The starting design is a nanobody that lays its three CDR loops and part of its framework across the helices and loops of a probable Fe(2+)-trafficking protein from Pseudomonadota.

Target: MGRIVNCIKLKRELAGLDNIPYPGLLGERIFNNVSKEAWQEWINIQTRLINENRLNLADQKSREFLKNKMETFLFEDQNIEIDGYTPLSND

Starting binder: QVQLVESGGGMVQPGGSLRLSCAASGFTFISDFESWVRRAPGKGPEWVSYISIDNGSTIYADSVKGRFTISRDNAKNTLYLQMNSLKPEDTALYYCARINVYSSDDAVYWGQGTQVTVSS

Predicted structure:
């Protein structure tokens, strides 16, 4: 049994990530507050965004786009479903 | 520090196959992607494929779909590119890259490249 977090996205106690997903304060916030399940949902959305928008990940603008989408998906959906911009995840 | 070393390039006839390897050292974050990028003679870099470190999901450029397969051996910390049905236009210097999507600094690490030449 791995660690348990109170997942801010899914609103329940769930298995957390095994390791910090990336360094820094936002990575620590995700590690402490986002479940493995919610993170996997984000990774699937991220893959679709990269493919559909043909993102060049060496380009800083592309990385900023993904980071903003991640933050919205994980932390800003309390009262808002993101139907108008989520190309594949609402089905 | 992340260091990447490519190998497995060479000369091959059209229709042939090659497998490239990229040995990585240093730390790995689950948010990272690994990628193959190629630079053909006289051309700029072209992203060939990405693989997510987290769940192994893959993305391919249209020009290589169905012919190339990206994969990763987590135990060996090694990235692979299986290239089948090679064409002369696949001739390029192939680089592997490690990308931290969410880092503000040091977001991309590159290898030195390995040459692939496809000709009769």
């Amino acid at each position: 049994m791995g660690r348990i977090v109170n997942c801010i996205k899914l609103k329940r106690e769930l298995a957390g990530l095994d390791n910090i997903p990336y360094p820094g304060l936002l990575g620590e916030r995700i590690f402490n507050n986002v479940s493995k399940e919610a993170w996997q949902e984000w990774i699937n959305i991220q893959t679709r965004l990269i493919n559909e928008n043909r993102l060049n990940l060496a380009d800083q603008k592309s990385r900023e786009f993904l980071k903003n989408k991640m933050e919205t998906f994980l932390f800003e959906d309390q009262n808002i479903e993101i139907d108008g911009y989520t190309p594949l995840s609402n089905d | 520090q992340v260091q990447l070393v490519e190998s497995g390039g060479g000369m091959v006839q059209p229709g042939g196959s090659l497998r490239l390897s990229c040995a990585a050292s240093g730390f790995t974050f689950i948010s990272d992607f690994e990628s193959w990028v190629r630079r053909a003679p006289g051309k700029g870099p072209e992203w060939v494929s990405y693989i997510s470190i987290d769940n192994g999901s893959t993305i391919y450029a249209d020009s290589v779909k169905g012919r190339f397969t990206i994969s990763r051996d987590n135990a060996k910390n090694t990235l692979y590119l299986q290239m089948n049905s090679l064409k002369p236009e696949d001739t390029a210097l192939y680089y592997c890259a490690r990308i931290n999507v969410y880092s503000s600094d040091d977001a991309v690490y590159w290898g030195q490249g390995t040459q692939v030449t496809v000709s009769s």

Numbering is sequential along each chain, with no antibody scheme. The binder's Phe33, Tyr50, Ile59 and Ile99 gather around target Ile50 and Leu57. In CDR3, Tyr102 lies against target Tyr22, Lys67 and Met70 and hydrogen bonds to Trp42 and Gln46.

All structures and binding effects here are computed and would need testing at the bench. Each round modifies the template, the best design so far.

Problem: What does Asp54→Glu do in the binder's CDR2?

Solution: Predicted binding is essentially unchanged, so the template stays. The longer acid still touches target Ile43 and reaches Trp39 for a hydrogen bond. Losses elsewhere, including binder Ser57's bond to target Thr47, may offset that gain.

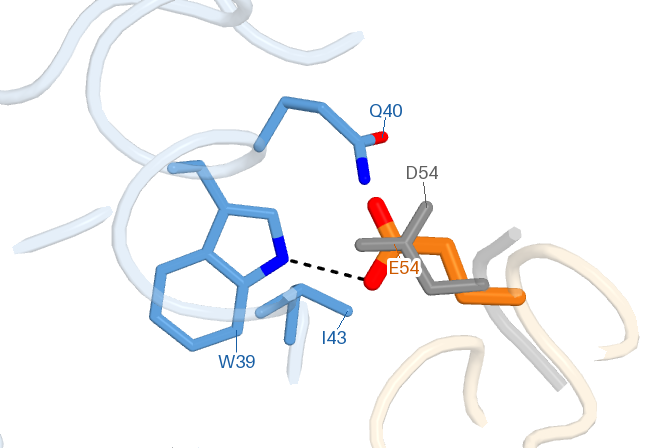
Asp54→Glu, with the old side chain gray, the new one orange, and target Trp39, Gln40 and Ile43 blue. Throughout, dashed lines are the polar contacts of just the one model drawn; the discussion ignores those that don't recur across predictions.

Problem: How do Ser52→Ile, Val101→Glu, Tyr102→Leu and Ala107→Ile fare together?

Solution: Predicted binding is much weaker, with no reliable pose. Leucine cannot make Tyr102's side-chain hydrogen bonds, and glutamate brings a charge to where valine met target Leu66. Either could hurt, but neither is isolated.

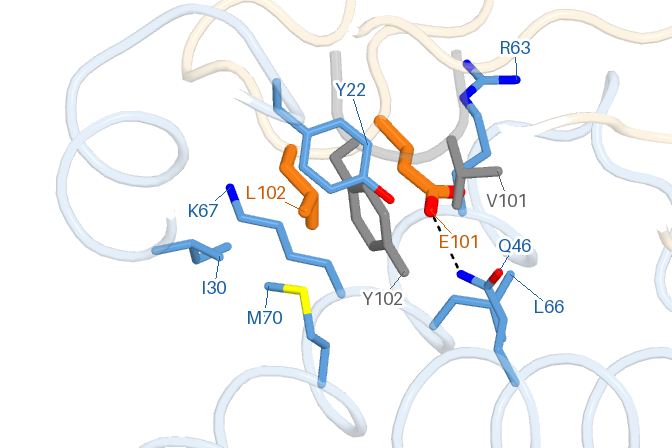
Tyr102→Leu and Val101→Glu near target Tyr22, Gln46, Arg63 and Leu66.

Problem: What if Phe29→Leu in CDR1 accompanies Asp54→Glu?

Solution: Predicted binding stays about level, and neither change is kept. Position 29 trades target Pro23 for Tyr22, apparently an even exchange. Glu54 hydrogen bonds to target Trp39 and Gln40, without a net benefit.

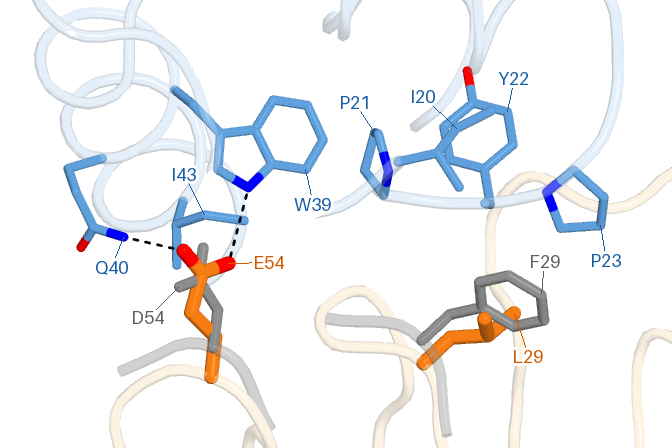
Asp54→Glu and Phe29→Leu with target Tyr22, Pro23, Trp39 and Gln40.

Problem: What follows from Asn100→Thr and Ala107→Lys in CDR3?

Solution: The pair reduces predicted binding. Position 100 only grazes target Arg63 either way, while Lys107 loses alanine's contact with it, perhaps because like charges repel. A new salt bridge from binder Asp106 to that arginine does not compensate.

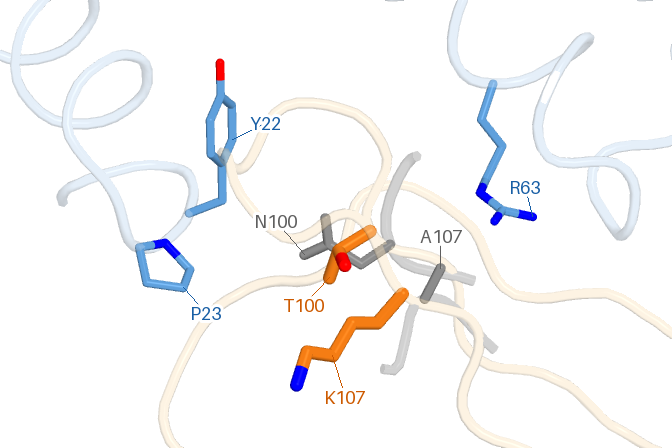
Asn100→Thr and Ala107→Lys with target Tyr22, Pro23 and Arg63.

Problem: How about Phe29→Val, Tyr50→Ile, Asn55→Gln and Ile59→His?

Solution: Predicted binding falls sharply, and the binder cannot be placed with confidence. Tyr50 had bonded to the backbone of target Leu55 and Leu57, which an isoleucine side chain cannot do. Polar histidine may also suit target Ile50 poorly, though the four effects cannot be separated.

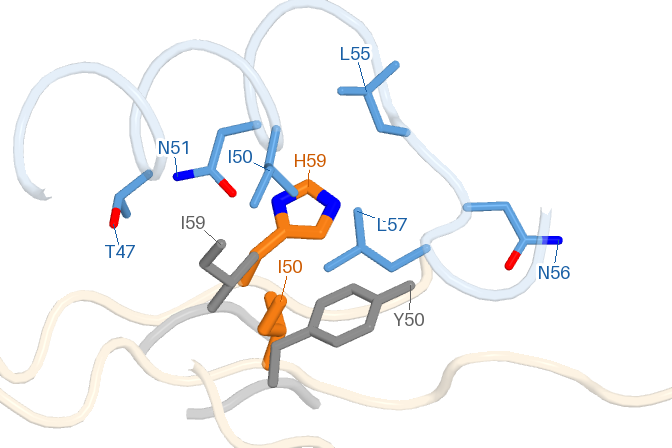
Tyr50→Ile and Ile59→His beside target Thr47, Ile50, Leu55 and Leu57.

Problem: What happens with Phe29→Met and Val101→Tyr?

Solution: Predicted binding is far weaker, leaving the pose uncertain. Compact Val101 sat against target Arg63 and Leu66, where a tyrosine ring may not fit. The methionine could also contribute.

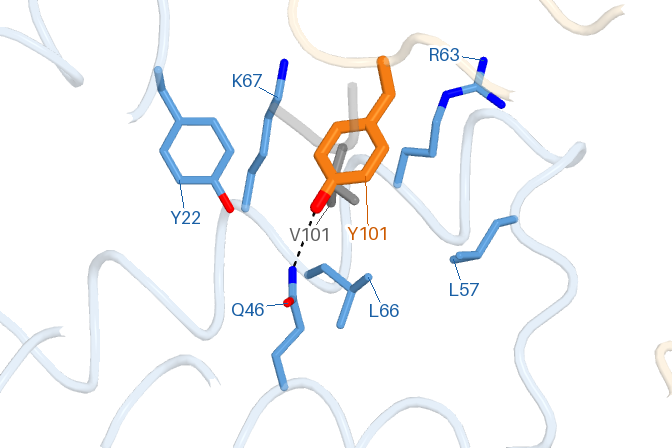
Val101→Tyr among target Leu57, Arg63 and Leu66.

Problem: What does Tyr102→Phe do alone?

Solution: It weakens predicted binding. The ring keeps its packing partners, and a backbone hydrogen bond to target Tyr22 appears, but the bonds to Trp42 and Gln46 vanish. This points to the value of tyrosine's hydroxyl, the only group removed.

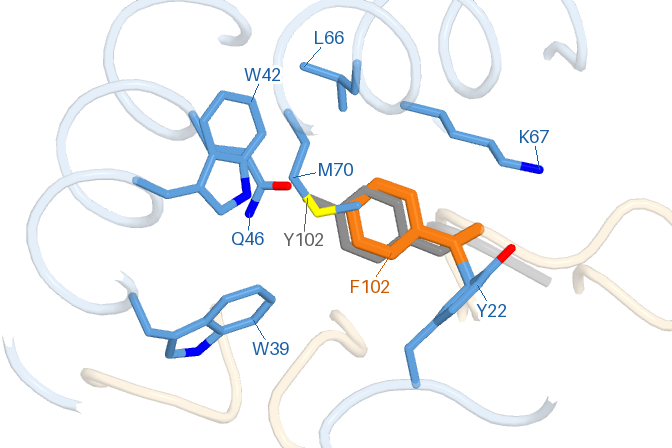
Tyr102→Phe with target Tyr22, Trp42, Gln46 and Met70.

Problem: What comes of combining Phe29→Leu, Asp54→Glu, Val101→Pro and Ser103→Arg?

Solution: Predicted binding is stronger, and all four enter the template. Leu29 touches target Tyr22 and Pro23, and Glu54 bonds to Trp39 and Gln40. Pro101 keeps target Leu66 but leaves Arg63, while Arg103 reaches Pro23 where serine had no steady partner.

The first two changes were neutral together, which suggests the CDR3 pair matters. Proline might steady the loop by restricting its backbone, but no single change can take the credit.

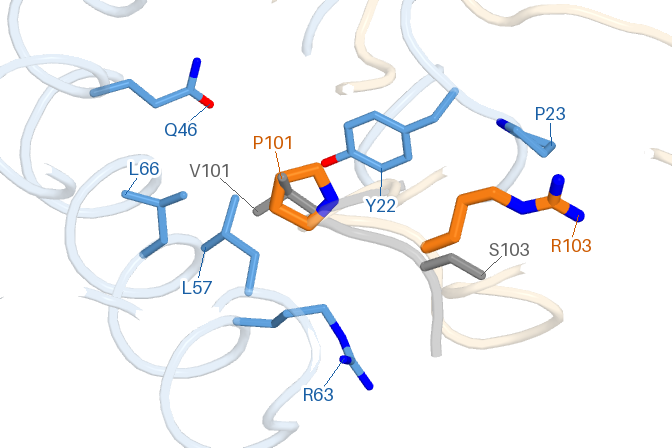
Val101→Pro and Ser103→Arg near target Pro23, Arg63 and Leu66.

Problem: On this template, what do Pro101→Asp and Tyr102→Phe do?

Solution: They greatly reduce predicted binding, and no dependable pose emerges. Beyond losing the hydroxyl, the binder puts a charge where proline met target Leu66, probably a poor match for that nonpolar neighbor.

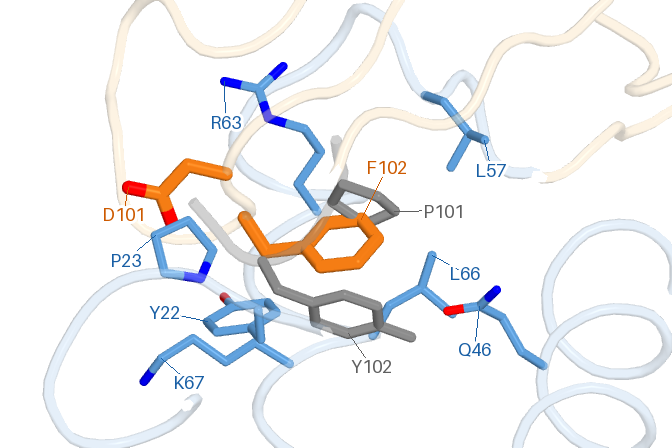
Tyr102→Phe and Pro101→Asp with target Tyr22, Gln46 and Leu66.

Problem: How do Ser31→Met and Tyr102→Trp compare with the template?

Solution: Predicted binding is much weaker, with the complex poorly defined. Methionine lacks the hydroxyl of Ser31, which bonded to target Pro21's backbone. Tryptophan may also be too bulky for tyrosine's niche.

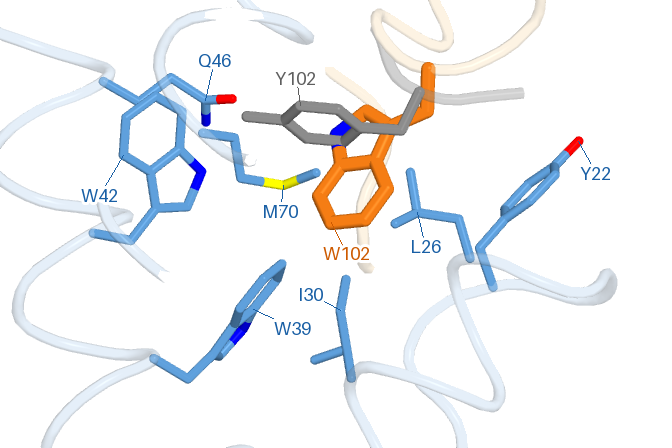
Tyr102→Trp among target Tyr22, Trp42, Gln46 and Met70.

Problem: What about Phe33→Leu, Glu54→Leu, Ile59→Trp and Ile99→Thr?

Solution: Predicted binding drops steeply, without a trustworthy pose. Three changes reshape the hydrophobic cover over target Ile50 and Leu57, and the other removes the acid that bonded to Trp39 and Gln40. Any could be responsible.

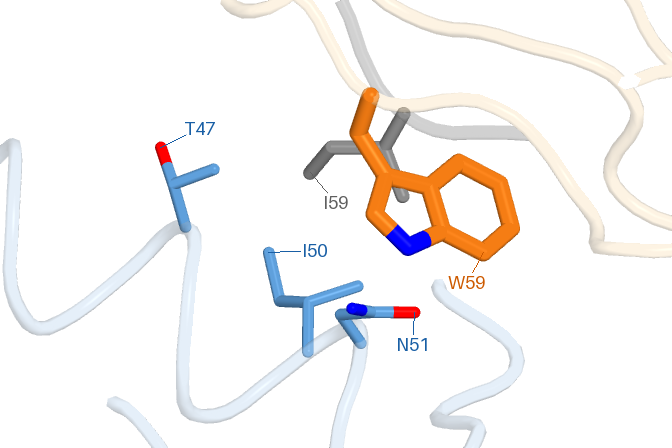
Ile59→Trp beside target Thr47, Ile50 and Asn51.

Problem: What is the effect of Phe33→Trp with Ile99→Ser?

Solution: Predicted binding is greatly reduced, and the binder's placement is unclear. Both original residues rested on target Leu57. Enlarging one while making the other small and polar plausibly spoils their shared fit.

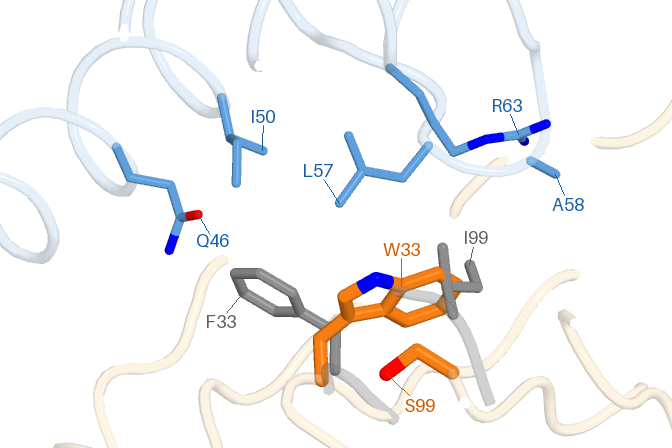
Phe33→Trp and Ile99→Ser laid onto the template's pose, near target Gln46, Ile50 and Leu57.

Problem: Where do Leu29→Tyr, Ser31→Asn, Ser57→Arg and Tyr102→His lead?

Solution: Predicted binding is weaker. Tyr29 spreads along target residues 20 to 23, and Arg57 bonds to target Asn44. However, Asn31 loses the bond to target Pro21's backbone, and His102, though still bonded to Trp42 and Gln46, no longer rests on Lys67. Such losses may outweigh the additions.

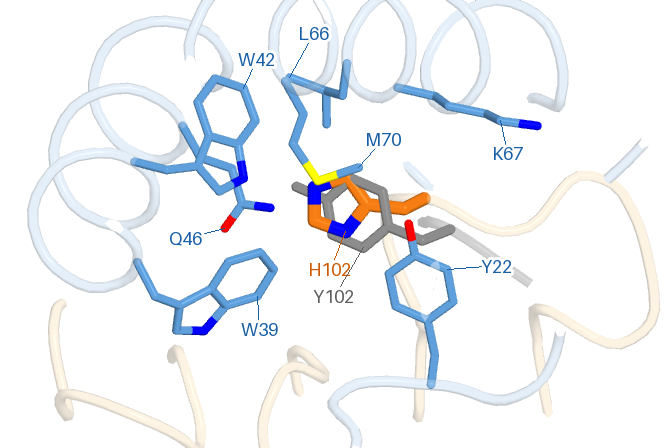
Tyr102→His with target Trp42, Gln46, Lys67 and Met70.

Problem: How does Tyr102→Phe alone behave in the current template?

Solution: Predicted binding is again reduced. The ring retains all its packing partners but loses the hydrogen bonds to target Trp42 and Gln46, while binder Leu29 and Pro101 also shed contacts. The same result in two backgrounds strengthens the case for the hydroxyl.

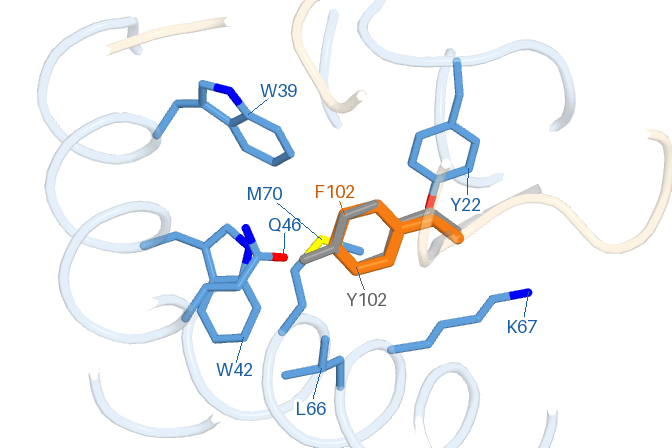
Tyr102→Phe near target Trp42, Gln46, Leu66 and Lys67.

Problem: What does Ser31→Thr do in CDR1?

Solution: Predicted binding improves, and Thr31 joins the template. It preserves the hydrogen bond and packing with target Pro21 and adds contact with Trp39. Threonine's extra methyl group likely supplies nonpolar surface while its hydroxyl does serine's job.

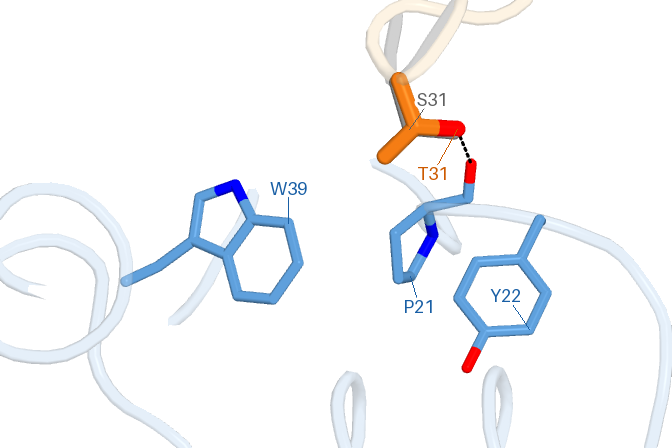
Ser31→Thr beside target Pro21, Tyr22 and Trp39.

Problem: What results from Leu29→Ser, Glu54→Ser, Asn55→Asp and Pro101→Val?

Solution: This set weakens predicted binding. Ser29 and Asp55 gain hydrogen bonds to target Pro21 and Gln40, but position 29 leaves Tyr22 and position 54 loses its bond to Trp39. Val101 meets target Leu57 instead of Leu66, and neighboring Tyr102 loses its packing against Trp42. The new polar contacts seemingly cannot repay these losses.

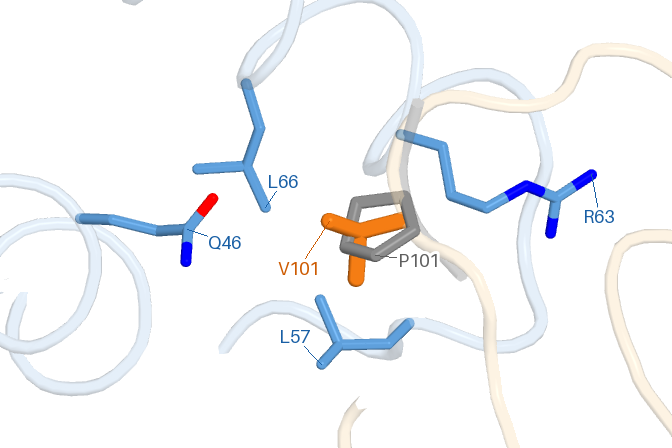
Pro101→Val with target Gln46, Leu57, Arg63 and Leu66.

Problem: What happens with Arg103→Val in CDR3?

Solution: Predicted binding is about the same, and the template keeps arginine. Valine holds on to target Tyr22 but gives up Pro23, suggesting that neither length nor positive charge is essential here.

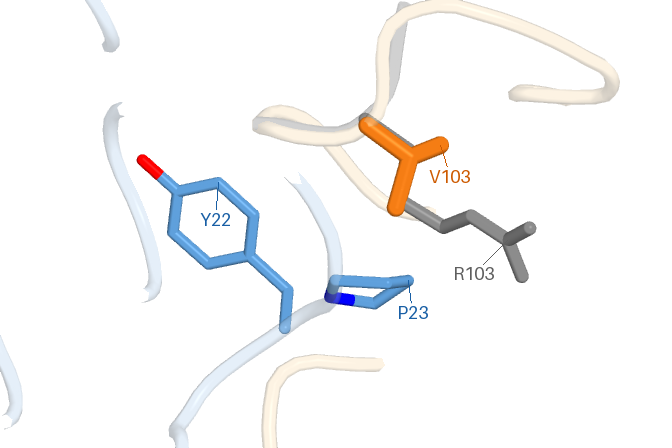
Arg103→Val beside target Tyr22 and Pro23.

Problem: How do Ser52→Asn and Ser57→Ala fare in CDR2?

Solution: Predicted binding is stronger, and both are kept. Asn52 only brushes target Ile43 and Gln46, and Ala57, like serine, grazes Thr47, so these contacts do not explain the gain. Elsewhere, binder Ile30 picks up target Leu17 and Pro21 while Glu54 leaves Ile43, possibly reflecting a small shift in seating.

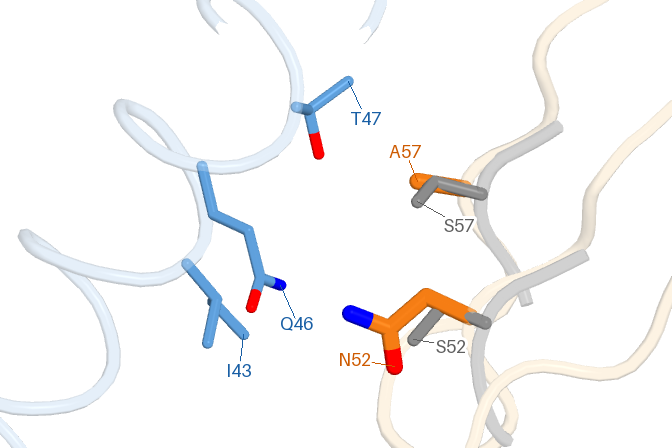
Ser52→Asn and Ser57→Ala near target Ile43, Gln46 and Thr47.

That design is the best overall, with a confidently modelled interface and predicted binding far stronger than at the start. It carries Phe29→Leu, Ser31→Thr, Ser52→Asn, Asp54→Glu, Ser57→Ala, Val101→Pro and Ser103→Arg.

Final binder: QVQLVESGGGMVQPGGSLRLSCAASGFTLITDFESWVRRAPGKGPEWVSYINIENGATIYADSVKGRFTISRDNAKNTLYLQMNSLKPEDTALYYCARINPYRSDDAVYWGQGTQVTVSS

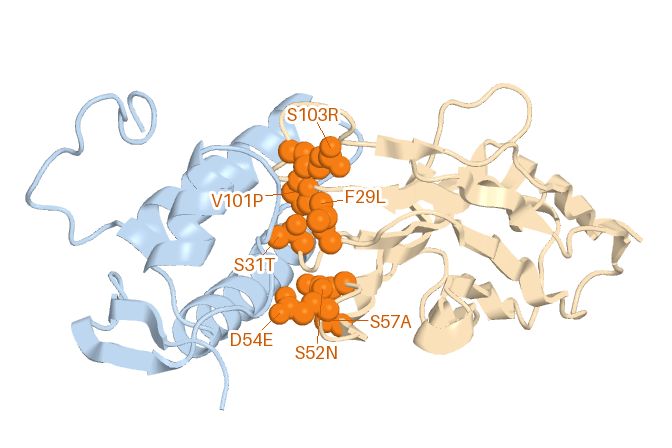
The final complex, with the target pale blue, the binder pale orange and side chains that differ from the start as orange spheres.

For this target, the predictions favor tyrosine at binder position 102, with a ring for packing and a hydroxyl for target Trp42 and Gln46. They also favor threonine at 31, bridging target Pro21 and Trp39. Single changes support both choices.

Combined changes give less direct support for keeping binder Phe33, Tyr50, Ile59 and Ile99 as a hydrophobic cluster around target Ile50 and Leu57, with Tyr50 also bonding to the backbone. They likewise favor compact, nonpolar proline at 101 and the pairing of Asn52 with Ala57. Positions 29, 54 and 103 allow some latitude. The predictions argue against bulk or negative charge at 101, lysine at 107 beside target Arg63, reshaping the hydrophobic cluster, and replacing Tyr102, even with another aromatic residue.